# Single mutations in a minibinder modelled against a DUF3247 domain-containing protein

## The starting design

The starting design was an 89-residue minibinder that set its second and third helices against a DUF3247 domain-containing protein from Xanthomonadaceae. All structures and binding changes described here were computed rather than measured in the laboratory.

Target sequence: MTQIAERVHTDQAQIALIESRIMELNDAVAVELSLSDGRKLKGVVTVRPSVQTFRDAEGREGINSLLRLDDLQNPGKTHHVWLDQVTGIFPLGSD

Starting binder sequence: SEEELRRVKRELRRITRAVFREFGLSEALAEKVFRNLWAFYKVLGPIPKSFLAKLLRYILDNAGIRDDNVFRQIFAKLERGMSKYVRPS

This is the structural model for those sequences.
Amino acid sequence: MTQIAERVHTDQAQIALIESRIMELNDAVAVELSLSDGRKLKGVVTVRPSVQTFRDAEGREGINSLLRLDDLQNPGKTHHVWLDQVTGIFPLGSD
Amino acid sequence: SEEELRRVKRELRRITRAVFREFGLSEALAEKVFRNLWAFYKVLGPIPKSFLAKLLRYILDNAGIRDDNVFRQIFAKLERGMSKYVRPS
């Protein structure tokens, strides 16, 4: 069973960035995320994300990580966010 | 008021540390829970019971503490001890 992602990464710099984002989420449960498309999401991290192997639509194998984020204001709503598309992670109430 | 917020911060930290000490859990783990409770309270005020549960589960799971009985006991003591600052979800 091959997991599918829109984007996969083999470049070590990109993989390191994804891993650093995972580490930022280790201690920050309620966060605001900035996404590459300009959106901002506020939510709660309920499962620690991990790097995993995916295939893209062209069959290329690489690394990504899918984050589950429960919406902060609408608790029944869940966002699934690819960590390669996260440009900022801000703990709620940071500075 | 700024004085009230300082009081809430001190109480949240003290209660969290006391409960975690009762269960033999580290100060570092208690600090992680406290920081997230304070981050929420500072921005949104009273802490939903559901957020307290999600936060506690996340931090304990990441520390390898997955016993449901331990979780329930810690949760009950936190909710009771900080009831002034927690609301029904």
């Amino acid at each position: 069973m091959t997991q599918i992602a829109e984007r996969v990464h083999t470049d070590q710099a990109q993989i390191a960035l994804i891993e650093s984002r995972i580490m930022e989420l280790n201690d920050a449960v309620a966060v605001e995320l900035s996404l590459s498309d300009g959106r901002k999401l506020k939510g709660v991290v309920t499962v620690r994300p991990s790097v995993q192997t995916f295939r893209d639509a062209e069959g290329r194998e690489g690394i990504n990580s899918l984050l589950r984020l429960d919406d902060l204001q609408n608790p029944g709503k869940t966002h699934h966010v690819w960590l390669d598309q996260v440009t900022g992670i801000f703990p709620l109430g940071s500075d | 008021s700024e004085e009230e917020l300082r009081r809430v911060k001190r109480e949240l930290r003290r209660i969290t540390r006391a409960v975690f000490r009762e269960f033999g859990l580290s100060e570092a783990l208690a600090e992680k829970v406290f920081r997230n409770l304070w981050a929420f309270y500072k921005v949104l005020g009273p802490i939903p019971k559901s957020f307290l549960a999600k936060l506690l589960r996340y931090i304990l799971d990441n520390a390898g503490i997955r016993d449901d009985n331990v979780f329930r006991q810690i949760f009950a003591k936190l909710e009771r001890g900080m009831s002034k600052y927690v609301r029904p979800s």

Helix 2 of the binder ran from the target's D27 to its L92 and G93. Binder K32 formed a salt bridge with D27, while N36 and K42 made hydrogen bonds to the target backbone. Further along, binder V43 and L44 rested against the target's L92 and L72, respectively.

Helix 3 covered a largely nonpolar surface. Binder L55, Y58 and I59 gathered around the target's V29, and binder F51 lay against the target's A30 and V44. Binder K54 added a salt bridge with the target's D70.

## Step 1: K to Y at position 32

The predicted effect of K to Y at position 32 on binding was detrimental. In helix 2, the lysine had lain against the target's D27 and paired with its negative charge. The tyrosine variant could not be placed on the target with confidence. Loss of the salt bridge was a plausible cause, since a neutral aromatic ring cannot supply that pairing. K32 was retained.

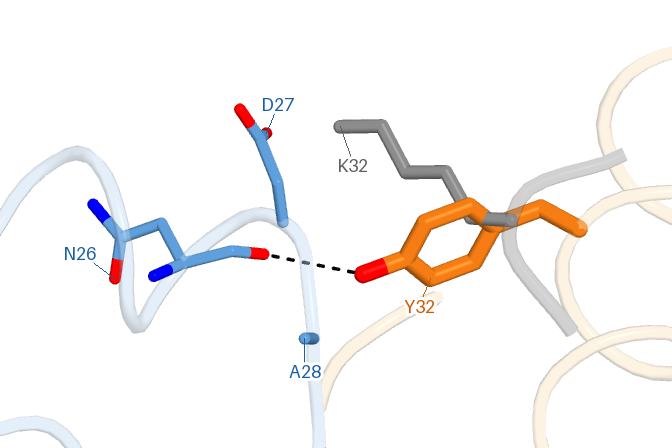
K to Y at binder position 32 beside target N26, D27 and A28, with the old side chain in gray, the new one in orange and target residues in blue. Each close-up shows one of several predicted models, with close polar atoms joined by dashes; the text goes by what most predictions agree on, which may be fewer bonds.

## Step 2: L to R at position 55

For L to R at position 55, predicted binding was lower than for the best design so far. The leucine, in helix 3, had contacted the target's V29, whereas the variant had no reliable modelled arrangement. Arginine probably brought too much length and charge to a nonpolar site, and the mutation was dropped.

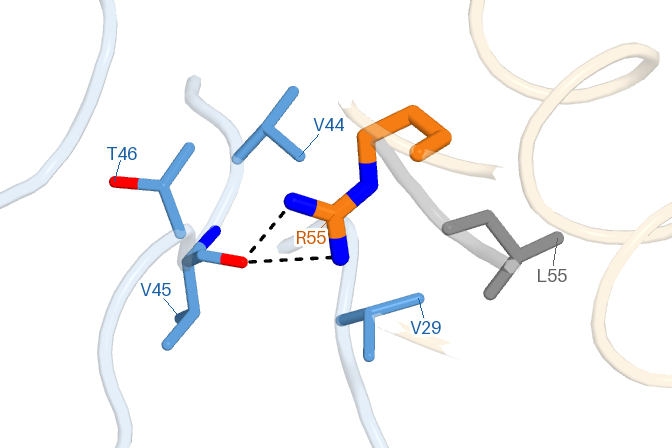
L to R at binder position 55, with target V29, V44, V45 and T46.

## Step 3: K to R at position 54

With K to R at position 54, modelled binding deteriorated. This helix 3 lysine had rested on the target's V44 and T46 while reaching D70 for a salt bridge. Arginine preserved the charge, yet the binder's placement became uncertain. Its broad, flat guanidinium group may have fitted less well than the compact amine of lysine, which stayed in the design.

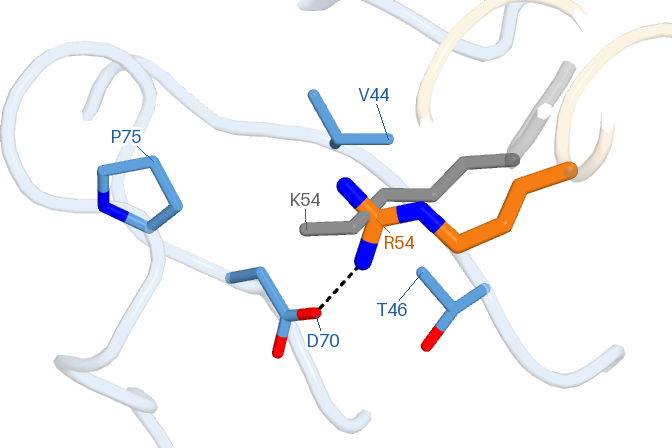
K to R at binder position 54, with target V44, T46, D70 and P75.

## Step 4: N to E at position 62

The variant with N to E at position 62 was predicted to bind the target worse. The asparagine, also in helix 3, had only grazed the target's N26 and R48. A glutamate could in principle pair with that arginine, but no dependable complex emerged to support such a pairing. The sparse original contacts did not explain the decline, and N62 was kept.

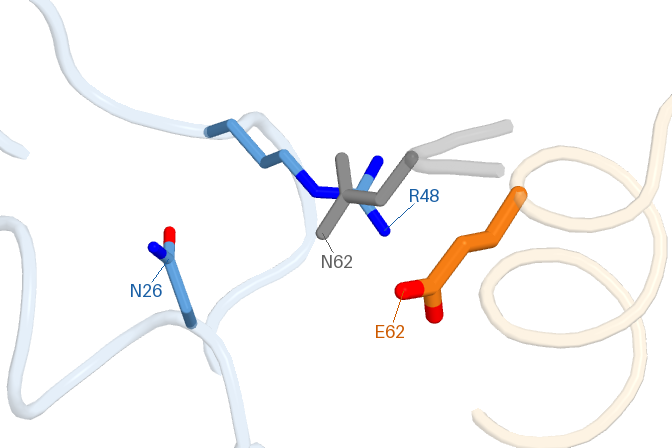
N to E at binder position 62, with target N26 and R48.

## Step 5: N to D at position 62

The predicted affinity conferred by N to D at position 62 trailed that of the best design so far. Aspartate is close to asparagine in size, yet the light contact with the target's N26 and R48 again gave way to an uncertain complex. Taken with the glutamate result, this suggested that negative charge mattered more than length, although the reason remained unclear. The mutation was discarded.

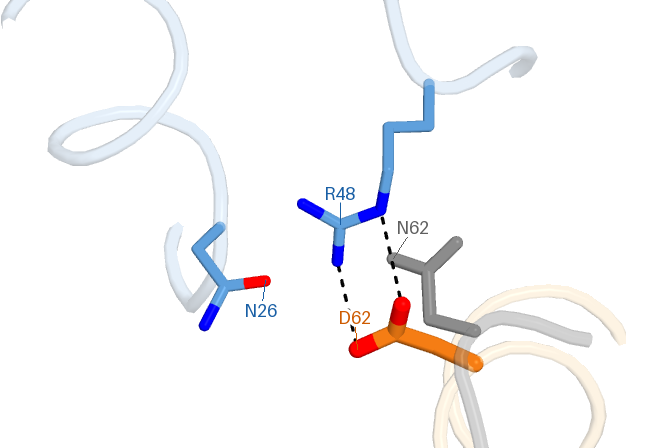
N to D at binder position 62, with target N26 and R48.

## Step 6: F to H at position 40

Introducing F to H at position 40 left predicted binding about steady. The phenylalanine in helix 2 had brushed the target's L72 and L92, and histidine brushed only L72. Elsewhere, binder N36 lost its hydrogen bond to the backbone of target D27, and binder Y58 lost its packing against target V47. A ring so lightly engaged could apparently become more polar at little cost. The starting design remained the best so far.

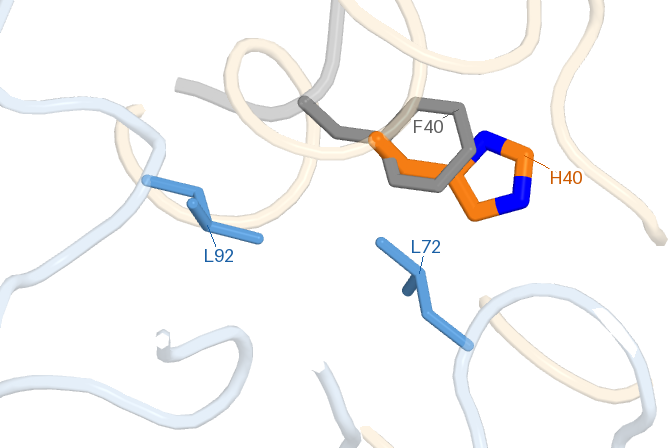
F to H at binder position 40, with target L72 and L92.

## Step 7: K to M at position 54

The effect of K to M at position 54 on computed binding was unfavorable. Methionine resembles the nonpolar stem of lysine, which had lain on the target's V44 and T46, but it cannot form the salt bridge to D70. No trustworthy placement was obtained. Since arginine had also fared worse, the site appeared to favor both the charge and the shape of lysine, and K54 stayed.

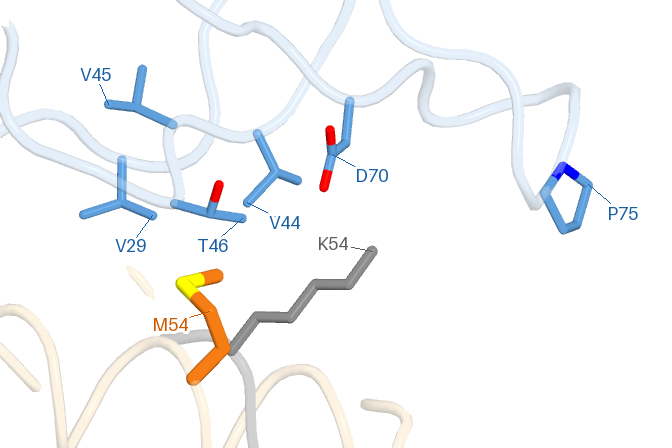
K to M at binder position 54, with target residues including V44, T46 and D70.

## Step 8: A to Y at position 39

For A to Y at position 39, expected binding to the target was lower. The alanine in helix 2 had made only glancing contact with the target's L92 and G93, and with tyrosine the binding geometry was unresolved. Light contact need not mean spare room, and the large ring may have crowded this target loop. The mutation was not carried forward.

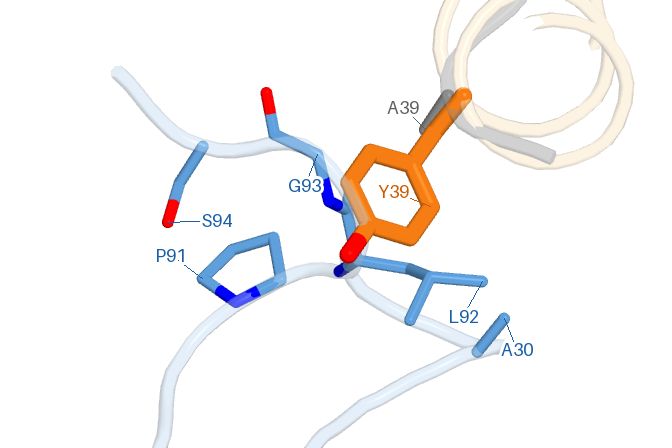
A to Y at binder position 39, with the variant laid onto the earlier design's pose beside target A30, P91, L92, G93 and S94.

## Step 9: Y to K at position 58

For the variant with Y to K at position 58, predicted binding deteriorated. The tyrosine in helix 3 had lain against the target's V29 and the stretch from V45 to R48, and had hydrogen-bonded to the backbone of L25. The lysine variant lacked a convincing fit. A narrow, charged chain presumably could not replace the broad ring, and Y58 was retained.

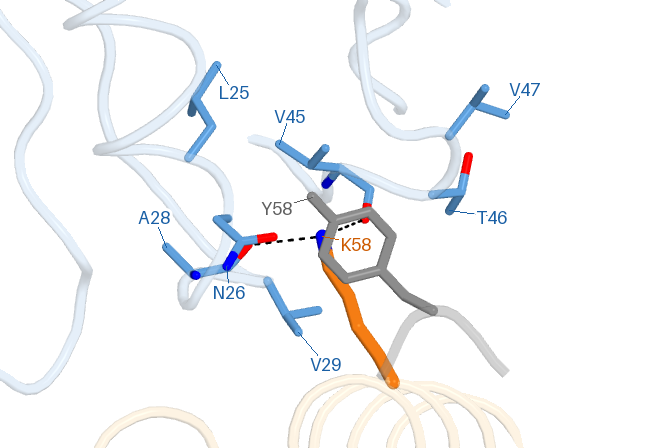
Y to K at binder position 58, with target residues including L25, V29, V45, T46 and V47.

## Step 10: K to H at position 42

The variant with K to H at position 42 was expected to bind worse. From helix 2, the lysine had touched the target's G93 and hydrogen-bonded to its backbone. With histidine, the position of the binder was in doubt. Being shorter, stiffer and mostly uncharged, histidine may have been unable to engage the loop in the same way. K42 was kept.

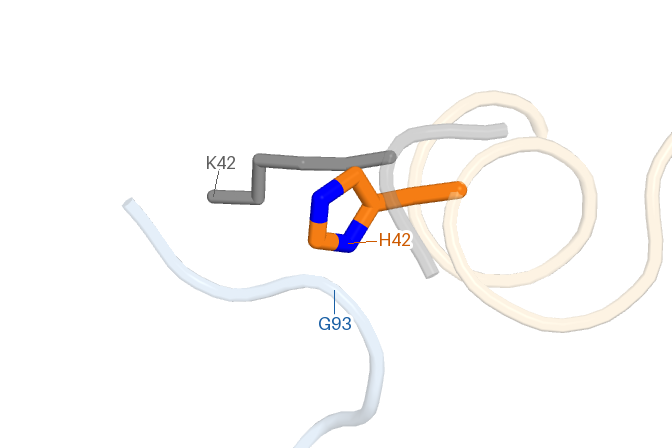
K to H at binder position 42, with target G93.

## Step 11: Y to F at position 58

The computed affinity with Y to F at position 58 fell below that of the best design so far. Phenylalanine kept the ring but lacked the hydroxyl, the group suited to hydrogen bonding with the backbone of the target's L25. As with lysine, the complex could not be modelled reliably. Ring packing alone therefore seemed insufficient, and the starting design stood unchanged.

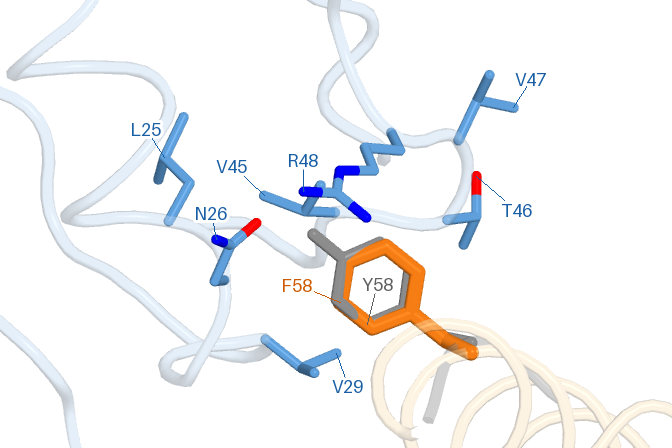
Y to F at binder position 58, with target L25, N26, V29 and V45 to R48.

## Step 12: L to I at position 55

Introducing L to I at position 55 gave far tighter predicted binding. Leucine had packed against the target's V29, whereas isoleucine only skimmed V29, A30 and V44, so the contacts did not account for the size of the gain. Isoleucine branches closer to the backbone and, unlike arginine, keeps the site nonpolar, which may have let helix 3 settle more comfortably. This variant became the best design so far.

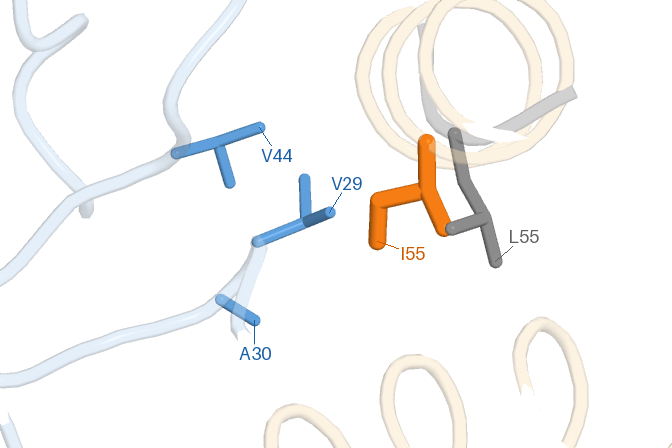
L to I at binder position 55, with target V29, A30 and V44.

## Step 13: A to G at position 39

The predicted effect of A to G at position 39 on binding was strongly favorable. In the design carrying I55, alanine had pressed against the target's L92, while glycine only lightly met L92 and G93. New hydrogen bonds to the target backbone appeared elsewhere, from binder K9 in helix 1 to D95 and from binder R35 to G93 and D95. Binder K42 lost its bond to G93.

Removing the methyl group may have made room for the target loop to reach these partners, a reading consistent with the poorer result for bulky tyrosine. G39 was carried forward with I55.

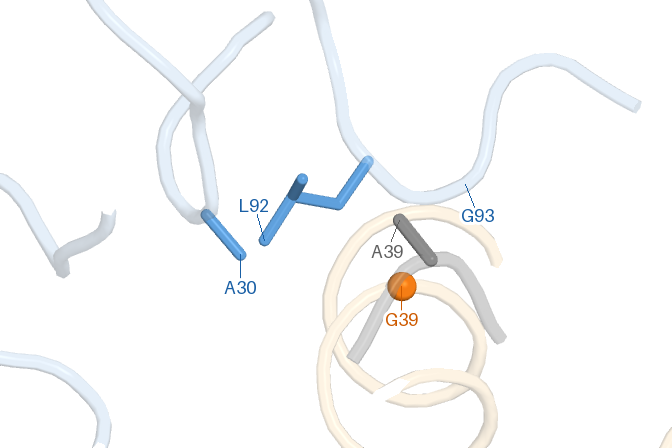
A to G at binder position 39, with target A30, L92 and G93.

## Step 14: N to V at position 36

For N to V at position 36, predicted binding was far lower than for the best design so far. The asparagine in helix 2 had hydrogen-bonded to the backbone of the target's D27, V29 and A30, besides resting on V29. Valine packed against V29 and A30 but made none of those bonds. Binder K32 gained a hydrogen bond to the backbone of target N26 but lost its salt bridge with D27, and binder R35 and W38 lost their hydrogen bonds to target D95.

The amide thus seemed to hold helix 2 in register along the target, which nonpolar contact alone could not do. N36 was retained.

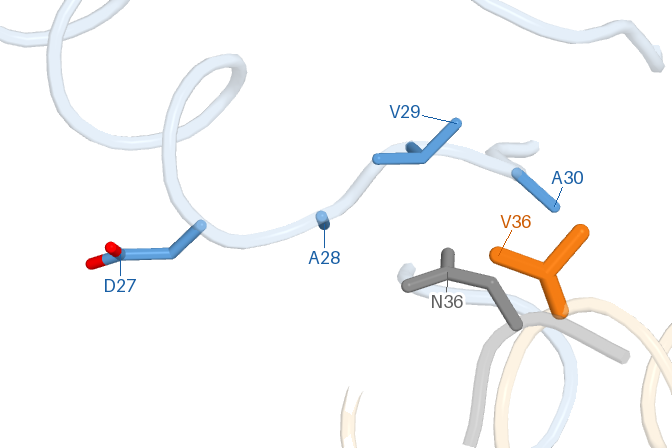
N to V at binder position 36, with target D27, A28, V29 and A30.

## Step 15: F to I at position 40

With F to I at position 40, modelled binding improved. In the best design so far, phenylalanine had packed against the target's L72, and isoleucine engaged both L72 and A30. Binder I55 gained packing against target V29 and V44, and binder V43 exchanged target L92 for Q73, although binder F51 lost its packing against target D70 and P75.

A compact, branched side chain may have suited this nonpolar patch better than the flat ring of phenylalanine or histidine, though histidine was tried only in the starting design. I40 was carried forward.

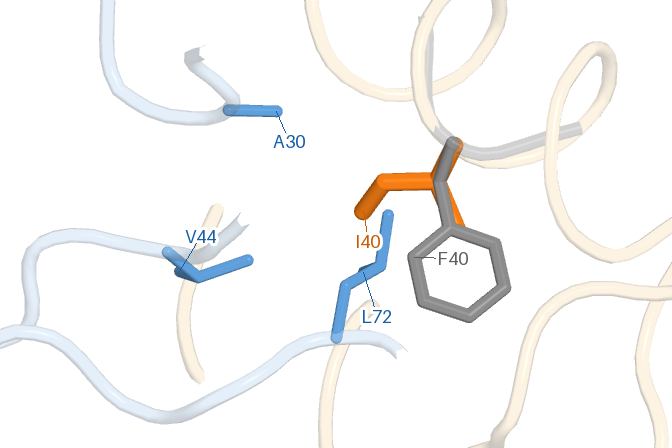
F to I at binder position 40, with target A30, V44 and L72.

## Step 16: N to K at position 36

The variant with N to K at position 36 was predicted to bind far worse. Asparagine had lain against the target's V29 and A30 and bonded to the backbone of D27, V29 and A30, whereas lysine yielded no credible placement. An amide can both donate and accept hydrogen bonds, while the side chain of lysine can only donate and that of valine can do neither. This difference plausibly underlay both losses, and N36 stayed.

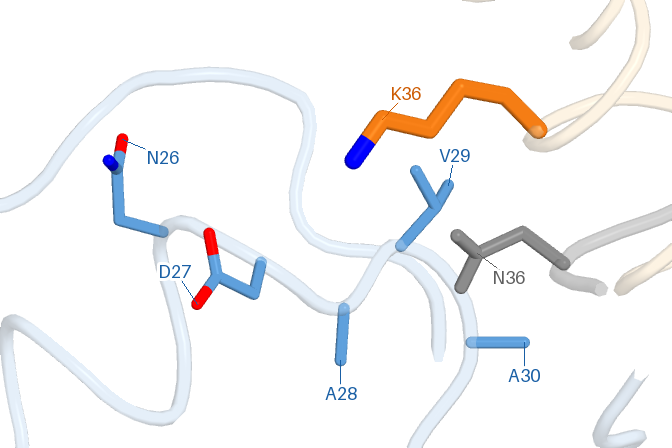
N to K at binder position 36, with target N26 to A30.

## The resulting design

The best design overall combined L to I at position 55, A to G at position 39 and F to I at position 40. It was predicted to bind far better than the starting design, and its interface was modelled with confidence.

Final binder sequence: SEEELRRVKRELRRITRAVFREFGLSEALAEKVFRNLWGIYKVLGPIPKSFLAKILRYILDNAGIRDDNVFRQIFAKLERGMSKYVRPS

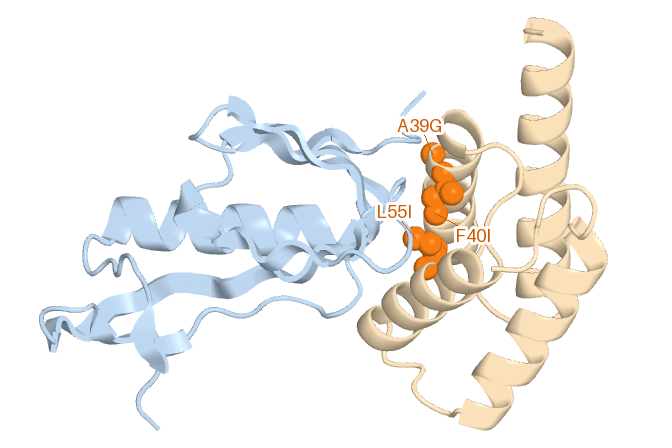
The whole final complex, with the target in pale blue, the binder in pale orange and the side chains that differ from the start as orange spheres.

## What the predictions favored

The predictions favored a binder that covered the target's nonpolar V29, A30, V44 and L72 with closely fitting hydrophobic side chains. Isoleucine was the preferred residue among those tried at binder positions 40 and 55. Binder V43, L44, F51 and I59 completed this surface, although they were never varied.

Around that patch, the models favored specific polar groups on the binder: asparagine at 36 for the target backbone from D27 to A30, and tyrosine at 58 for both its ring and its bond to target L25. Lysines were preferred at 32, 54 and 42, which in the final complex formed salt bridges with target D27, D70 and D95, respectively. Glycine was favored at 39, beside the target loop engaged by binder K9, R35, W38 and K42.

The changes to avoid, by these predictions, were bulk at position 39, a long charged side chain at 55, negative charge at 62, and the replacement of N36, Y58 or the lysines at 32, 42 and 54, even by relatives as close as phenylalanine at 58 or arginine at 54.